Scientist: A proline sits in a loop beside the strands of this site on 3-hydroxyacyl-ACP dehydratase, from unclassified Lentisphaerota. The binder is a nanobody, numbered sequentially along its chain rather than by an antibody scheme.

The target is: MSDSFLRNALRQRLRAIAIADDRRSGSLSITFDRAFPGFDGHFAEQSIVPGLCFIQLAVILAEEIRSQPTRLAEIIRLKSLKPIQPEESVNLALTRRNGRWQAVTTTPAGETVCQLLFTVKDA

The starting nanobody is: EVQLVESGGGLVQAGGSLRLSCAASGSISSAFIVGWYRQAPGKQRVVVASITSNGYTYYSNSVKGRFTISRDNAKNTVYLQMNSLKPEDTAVYYCWLRYFGLKKYWGQGTQVTVSS

Predicted starting complex, target first:
């Protein structure tokens, strides 16, 4: 249940979410306050948001776009470009193309934090 | 190719106000995020404010409470209302946007000069 616990912690921290009318794209915004449980454990001394958080956020948004229970099927590519520290915010953009989902996580300044290409399946 | 054109810059006394506008050749309502950077002489471009398609706004600490970003989708325009201006706000202000891809588009910039 640690994935379920993390997923709930992420949902509680969403600042905004939007889905395009054609339901092929969407975005969300989130702030990682110091109480975010993803900073606990062996990552505490580094104080950065684990990369799996951006994967979970992308799946959460894909679930909202699909309007049905959704889980990760395959990570095709993941690039981490910029670490995110406590009290920082990110925006995530998600698009659906050719049976795949592309997520780009950015800072509020629009700098790329993470790029993810993945597939999903029914949960 | 998306073109962005800023306007509304100029010279203003400290404590004064200016409103910057950014017109886009592409749809602003379809953009994932739009915003403003500024660049003071000899400094890096830094974020001033941004607004996402989901309505989430961000302000740098140096401008919170003084600046307001907004958009008018019908006019395809983004605004930056700058109140209580300080000499340290002197910079070239750039409009920028991203769609749901990797490319970031920039305007040419508009000069704002705040005299003491």

How do they meet?

Colleague: That proline, target P108, and its neighbours A109 and G110 meet binder residues including Y37, S50, Y58 and W96. Binder F32, N54 and F100 lie against the strands. All structures and effects here are model predictions, with no experimental test behind them.

Scientist: What happens with R98Y and F100L, both in CDR3?

Colleague: Predicted binding is greatly reduced. In the parent sequence, R98 hydrogen-bonds to target T112 and the G110 backbone, while F100 covers target S25, G26, S27, A93 and T95. The variant has no reliable placement, so I can't describe its contacts or blame either mutation alone.

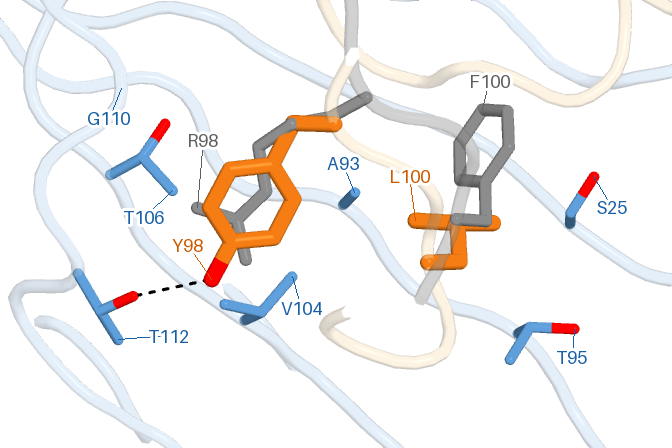
R98Y and F100L, with old side chains gray, new ones orange and target residues, including A93, T95, G110 and T112, blue. These views use one predicted model apiece and draw its polar contacts as dashes; the text counts only contacts that most of the models share.

Scientist: And S53Y in CDR2 with F100K?

Colleague: The modelled interaction gets much weaker, and no dependable pose emerges. Binder S53 normally hydrogen-bonds to target S27. Tyrosine adds bulk there, while lysine brings a charge to the uncharged patch under F100; either might be a problem.

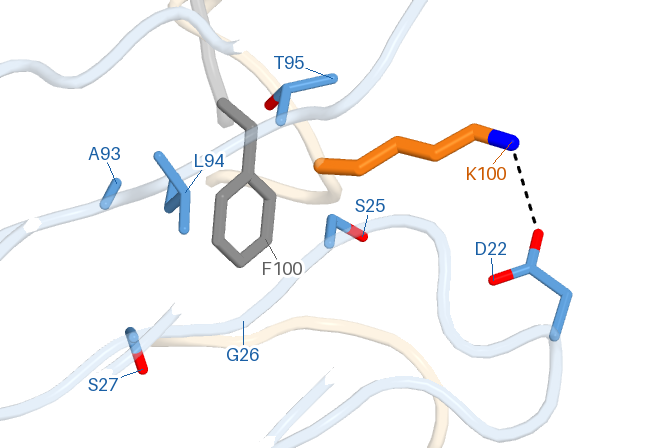
F100K beside target S25, G26, S27, A93 and T95.

Scientist: What about I33M in CDR1 with R98I?

Colleague: Predicted binding is greatly improved, and this becomes the parent sequence. I33 only grazes target N91 and P108, whereas the longer, flexible methionine settles against both. I98 gives up arginine's hydrogen bonds and rests on target G110. Closer nonpolar packing may outweigh those bonds, though the mutations' contributions can't be separated.

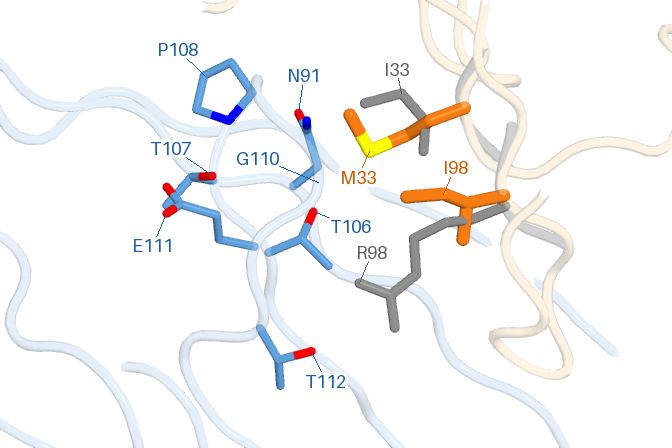
I33M and R98I with target N91, P108, G110 and T112.

Scientist: How does A31V with K104R compare with that?

Colleague: The modelled interaction gets stronger, so both mutations are kept. In CDR3, K104 by now only brushes target G110, but arginine's guanidinium group offers more donors, and R104 hydrogen-bonds to the G110 backbone and T112, the former partners of R98. That is a plausible source of the gain, since binder position 31 in CDR1 has no lasting contact either way.

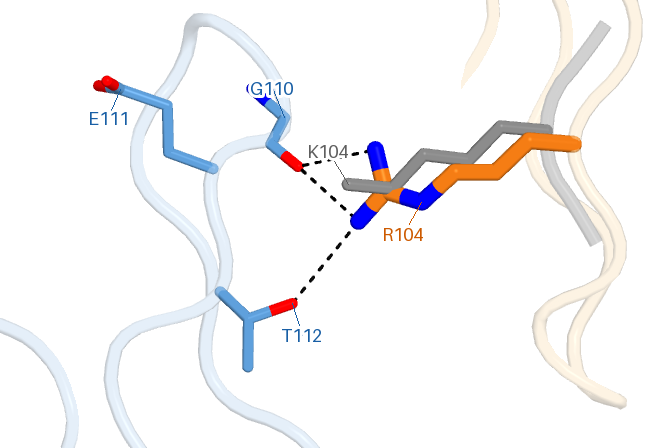
K104R near target G110, E111 and T112.

Scientist: What do F32L and S53H do?

Colleague: They sharply reduce predicted binding. The parent's F32, in CDR1, spreads across target S27, N91, L92 and A93, and S53 bonds to that same S27. Leucine may cover too little or histidine may crowd the site, but the variant's position is too uncertain to tell.

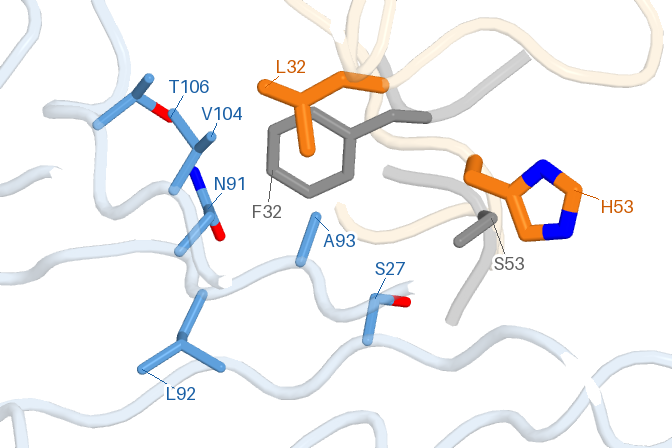
F32L and S53H with target S27, N91, L92 and A93.

Scientist: And T52V with T57I, in CDR2?

Colleague: Predicted binding is improved, and both join the parent sequence. V52 leans on target N91 as threonine does, with a methyl replacing the hydroxyl. Binder position 57 has no persistent contact before or after, and binder Y56 loses its hydrogen bond to target S89. The contacts don't explain this gain.

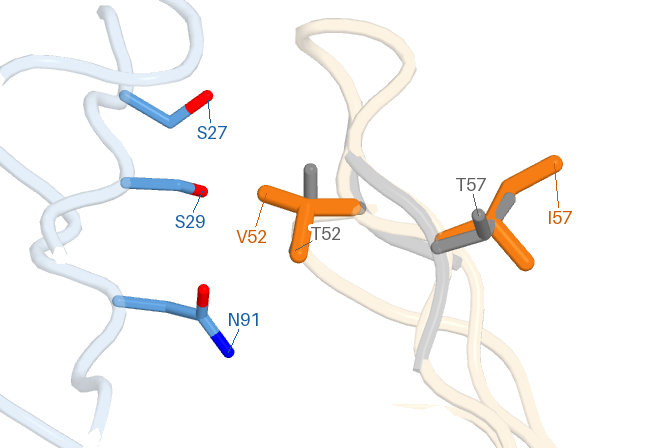
T52V and T57I with target S27, S29 and N91.

Scientist: What comes of M33K with F100W?

Colleague: The modelled interaction is far weaker, with no trustworthy pose. The parent's M33 nestles against target N91, P108 and G110, where burying a lysine charge could be costly. Tryptophan may also be too large for the space F100 occupies.

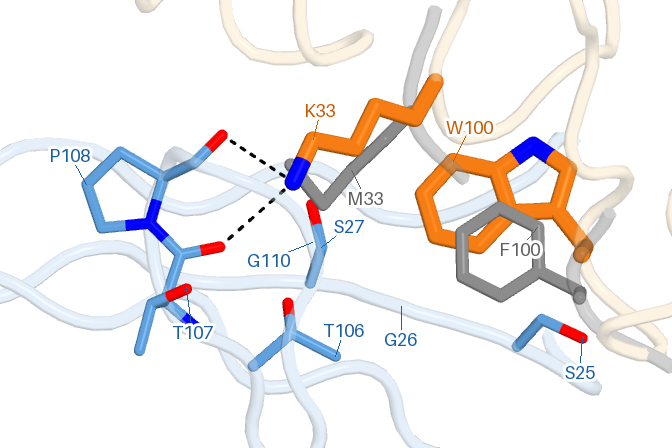
M33K and F100W with target S25, G26, S27, P108 and G110.

Scientist: How about Y56L in CDR2 and L102I in CDR3?

Colleague: Predicted binding drops steeply. Y56 lies against target R15 and S29, while L56 touches R15 and A16. I102 keeps leucine's contact with target V104. Elsewhere, binder M33 loses target P108 and binder N54 loses a hydrogen bond to target S27, suggesting that the disturbance spreads beyond the mutated positions.

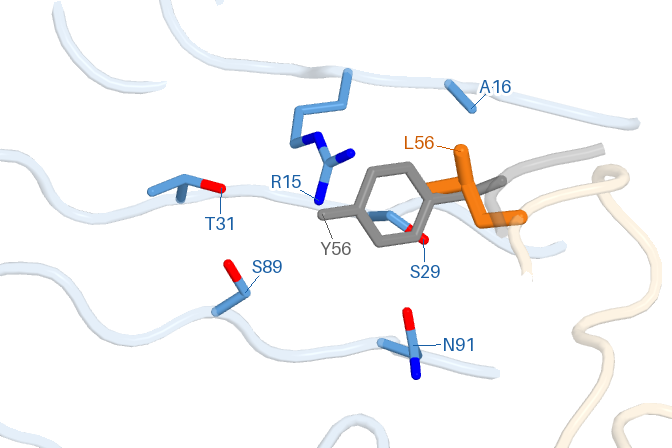
Y56L beside target R15, A16 and S29.

Scientist: What about F32Y with F100I?

Colleague: The modelled interaction weakens greatly. Y32 gains hydrogen bonds to target T106 and the N91 backbone, but no longer packs against S27, N91 or L92. Of the target patch under F100, isoleucine reaches only T95, and binder N54 loses its backbone hydrogen bond with target S27. The new bonds apparently don't repay these losses.

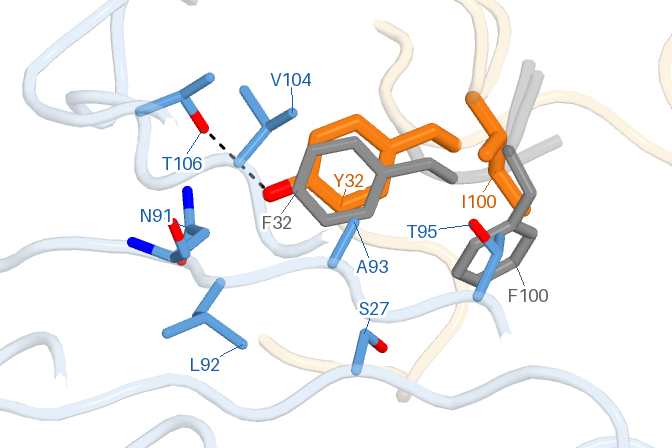
F32Y and F100I with target N91, A93, T95 and T106.

Scientist: Suppose N54E, in CDR2, is paired with F100W?

Colleague: Predicted binding is much reduced. The parent's N54 fits against target A16, I17 and A18 while hydrogen-bonding to S27 and S29. Glutamate is longer and charged, and lacks the amide donor. It may not suit that network, but the variant can't be placed reliably, and tryptophan could also be responsible.

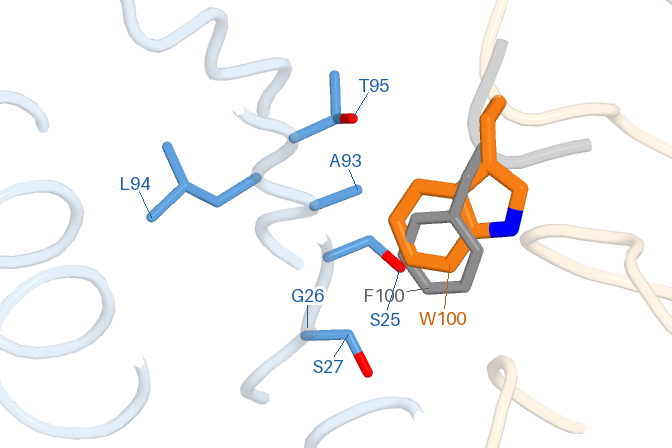
F100W beside target S25, G26, S27, A93 and T95.

Scientist: And S50L in CDR2 with I98Y?

Colleague: That pair makes the modelled interaction much weaker and leaves the pose unresolved. In the parent sequence, S50 hydrogen-bonds to the backbone of target P108, and I98 rests on target G110. Both replacements are larger, so crowding against this loop is possible.

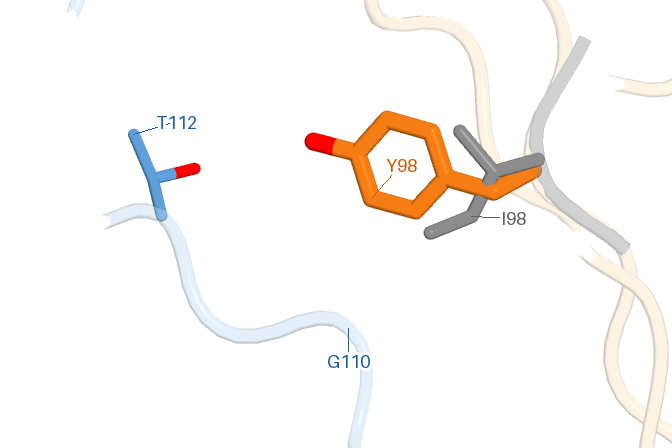
I98Y near target G110 and T112, with the variant overlaid on the parent's pose.

Scientist: What do the adjacent mutations S53N and N54I give?

Colleague: A large reduction in predicted binding. N53 preserves the hydrogen bond to target S27. I54 touches target A16, A18, L28 and S29 but makes none of asparagine's hydrogen bonds, which may be the main cost. Binder F32 also loses target T106. New contacts, from binder Y56 to the target R15 backbone and binder L102 to target Q102, don't appear to compensate.

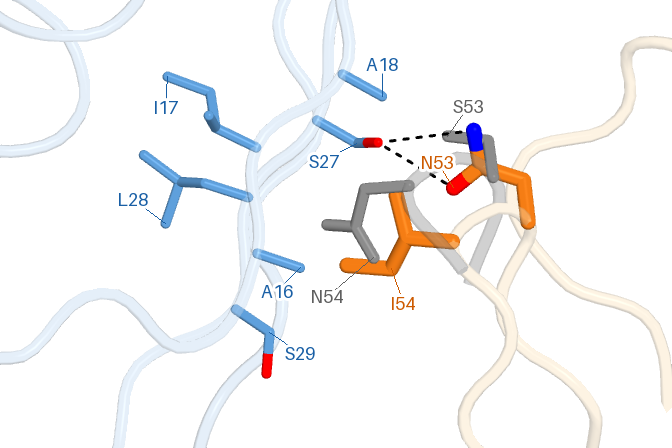
S53N and N54I with target A16, A18, S27 and S29.

Scientist: How does N54F with F100M fare?

Colleague: The modelled interaction gets far weaker, without a credible bound arrangement. Phenylalanine can't reproduce N54's side-chain bonds to target S27 and S29, and methionine lacks the flat ring that F100 lays across the strands. Either loss could matter.

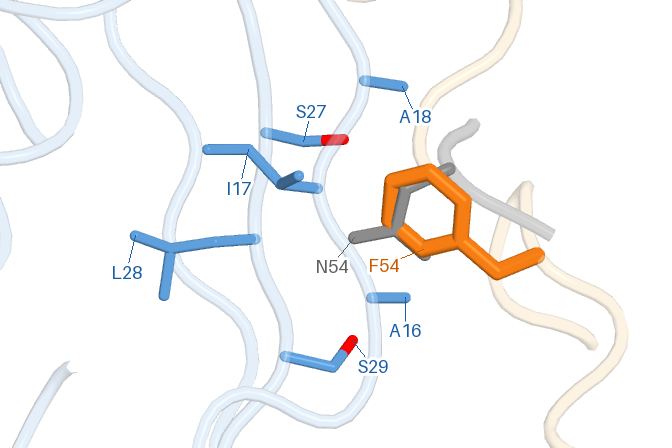
N54F beside target A16, I17, A18, S27 and S29.

Scientist: And F32Y with S50M?

Colleague: Predicted binding falls a long way. Tyrosine adds a hydroxyl where F32 meets target N91 and T106, and methionine replaces the small serine bonded to the target P108 backbone. The fit may be too tight for them, though the new contacts are uncertain.

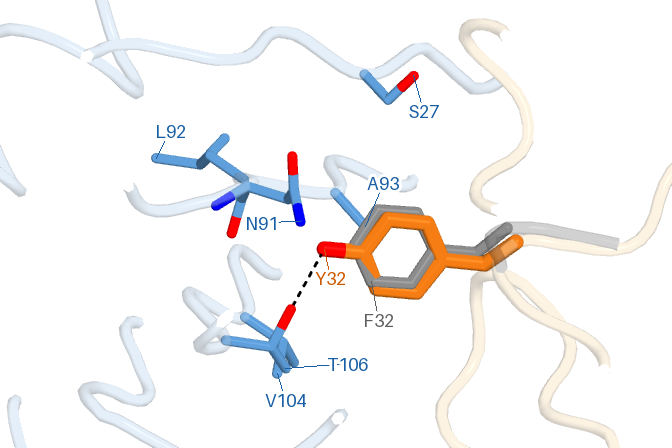
F32Y with target S27, N91, A93 and T106.

Scientist: What if S50A accompanies F100I?

Colleague: The modelled interaction is much weaker. A50 has no hydroxyl to bond with the target P108 backbone and scarcely reaches it. I100 again retains only target T95, which suggests that a short, branched side chain can't span the patch as phenylalanine does.

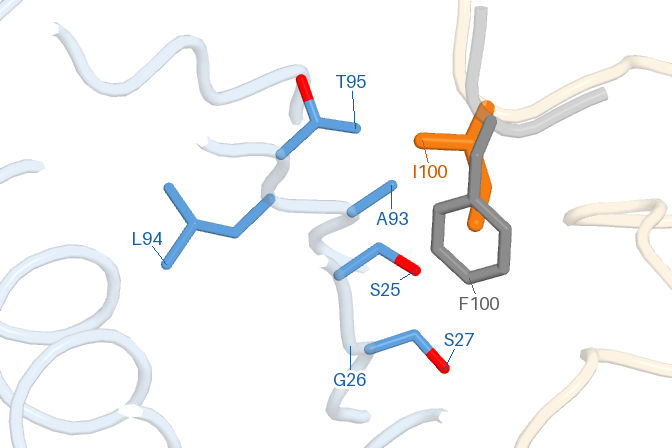
F100I beside target S25, G26, S27, A93 and T95.

Scientist: What about S53Y with F100T?

Colleague: Predicted binding is strongly reduced. Y53 trades serine's hydrogen bond to target S27 for contact with A18, and T100 keeps only target A93 from phenylalanine's patch. Binder N54 also loses its backbone bond with S27, so the fit around that target serine seems to loosen.

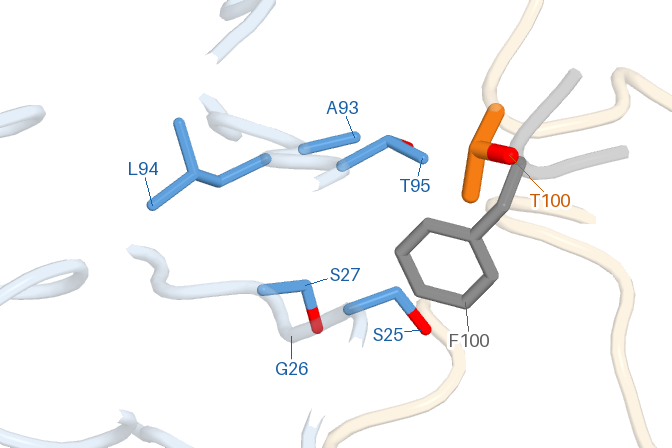
F100T with target S25, G26, S27, A93 and T95.

Scientist: And S50N with Y58M, both in CDR2?

Colleague: They leave the modelled interaction far weaker. Both parent residues engage target P108, S50 by a bond to its backbone and Y58 by packing. Aromatic rings often sit well against proline, so losing the tyrosine may matter, but there is no reliable pose to check.

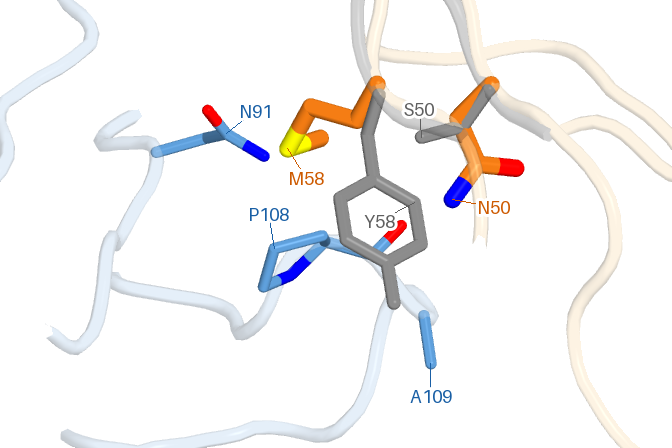
S50N and Y58M near target N91, P108 and A109, with the variant superimposed on the parent's pose.

Scientist: What happens with F32W and I98V?

Colleague: Predicted binding is greatly reduced. W32 keeps most of phenylalanine's packing and hydrogen-bonds to target S27, but binder S53 loses its own bond there. The shorter V98 no longer holds target G110, and binder M33 loses P108 and G110. Binder N54 gains packing with target S27 and binder Y56 a bond to target S89, apparently too little to offset the lost loop contacts.

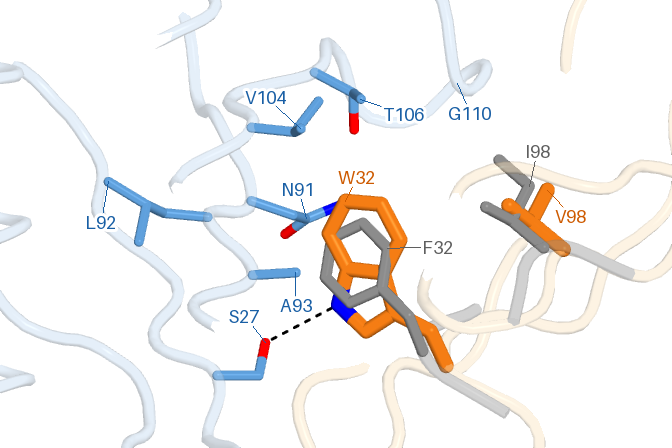
F32W and I98V with target S27, N91, A93, T106 and G110.

Scientist: Which design comes out best overall?

Colleague: The one carrying A31V, I33M, T52V, T57I, R98I and K104R. Its predicted binding is greatly improved over the start, and its interface is modelled with confidence.

Its sequence is: EVQLVESGGGLVQAGGSLRLSCAASGSISSVFMVGWYRQAPGKQRVVVASIVSNGYIYYSNSVKGRFTISRDNAKNTVYLQMNSLKPEDTAVYYCWLIYFGLKRYWGQGTQVTVSS

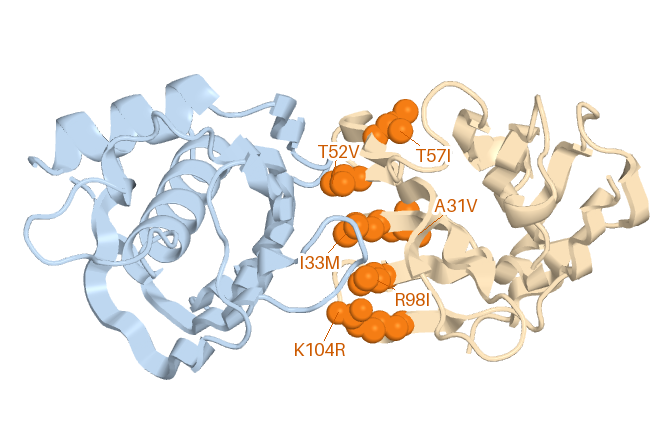
The whole final complex, with the target pale blue, the binder pale orange and side chains that differ from the start as orange spheres.

Scientist: So what does this target want from a binder?

Colleague: Along the strands, the predictions favor phenylalanine at binder positions 32 and 100, covering the surface around target S27 and A93. Beside them, they favor small polar side chains, binder S53 and N54, for hydrogen bonds to target S27 and, from N54, S29. Binder Y56 adds a ring against target R15.

At the target loop from P108 to G110, they favor a small hydrogen-bonding S50, an aromatic Y58 and nonpolar packing from M33 and I98, with binder R104 bonding to the target G110 backbone and T112.

They disfavor variants that replace either phenylalanine, even with another aromatic, enlarge binder positions 50 or 53, remove the N54 amide or put lysine at 33. Every mutation comes paired with another, so these preferences for single positions are inferences. Across the pairs, the predictions favor keeping the rings and hydrogen bonds around target S27 while fitting more closely against the proline loop.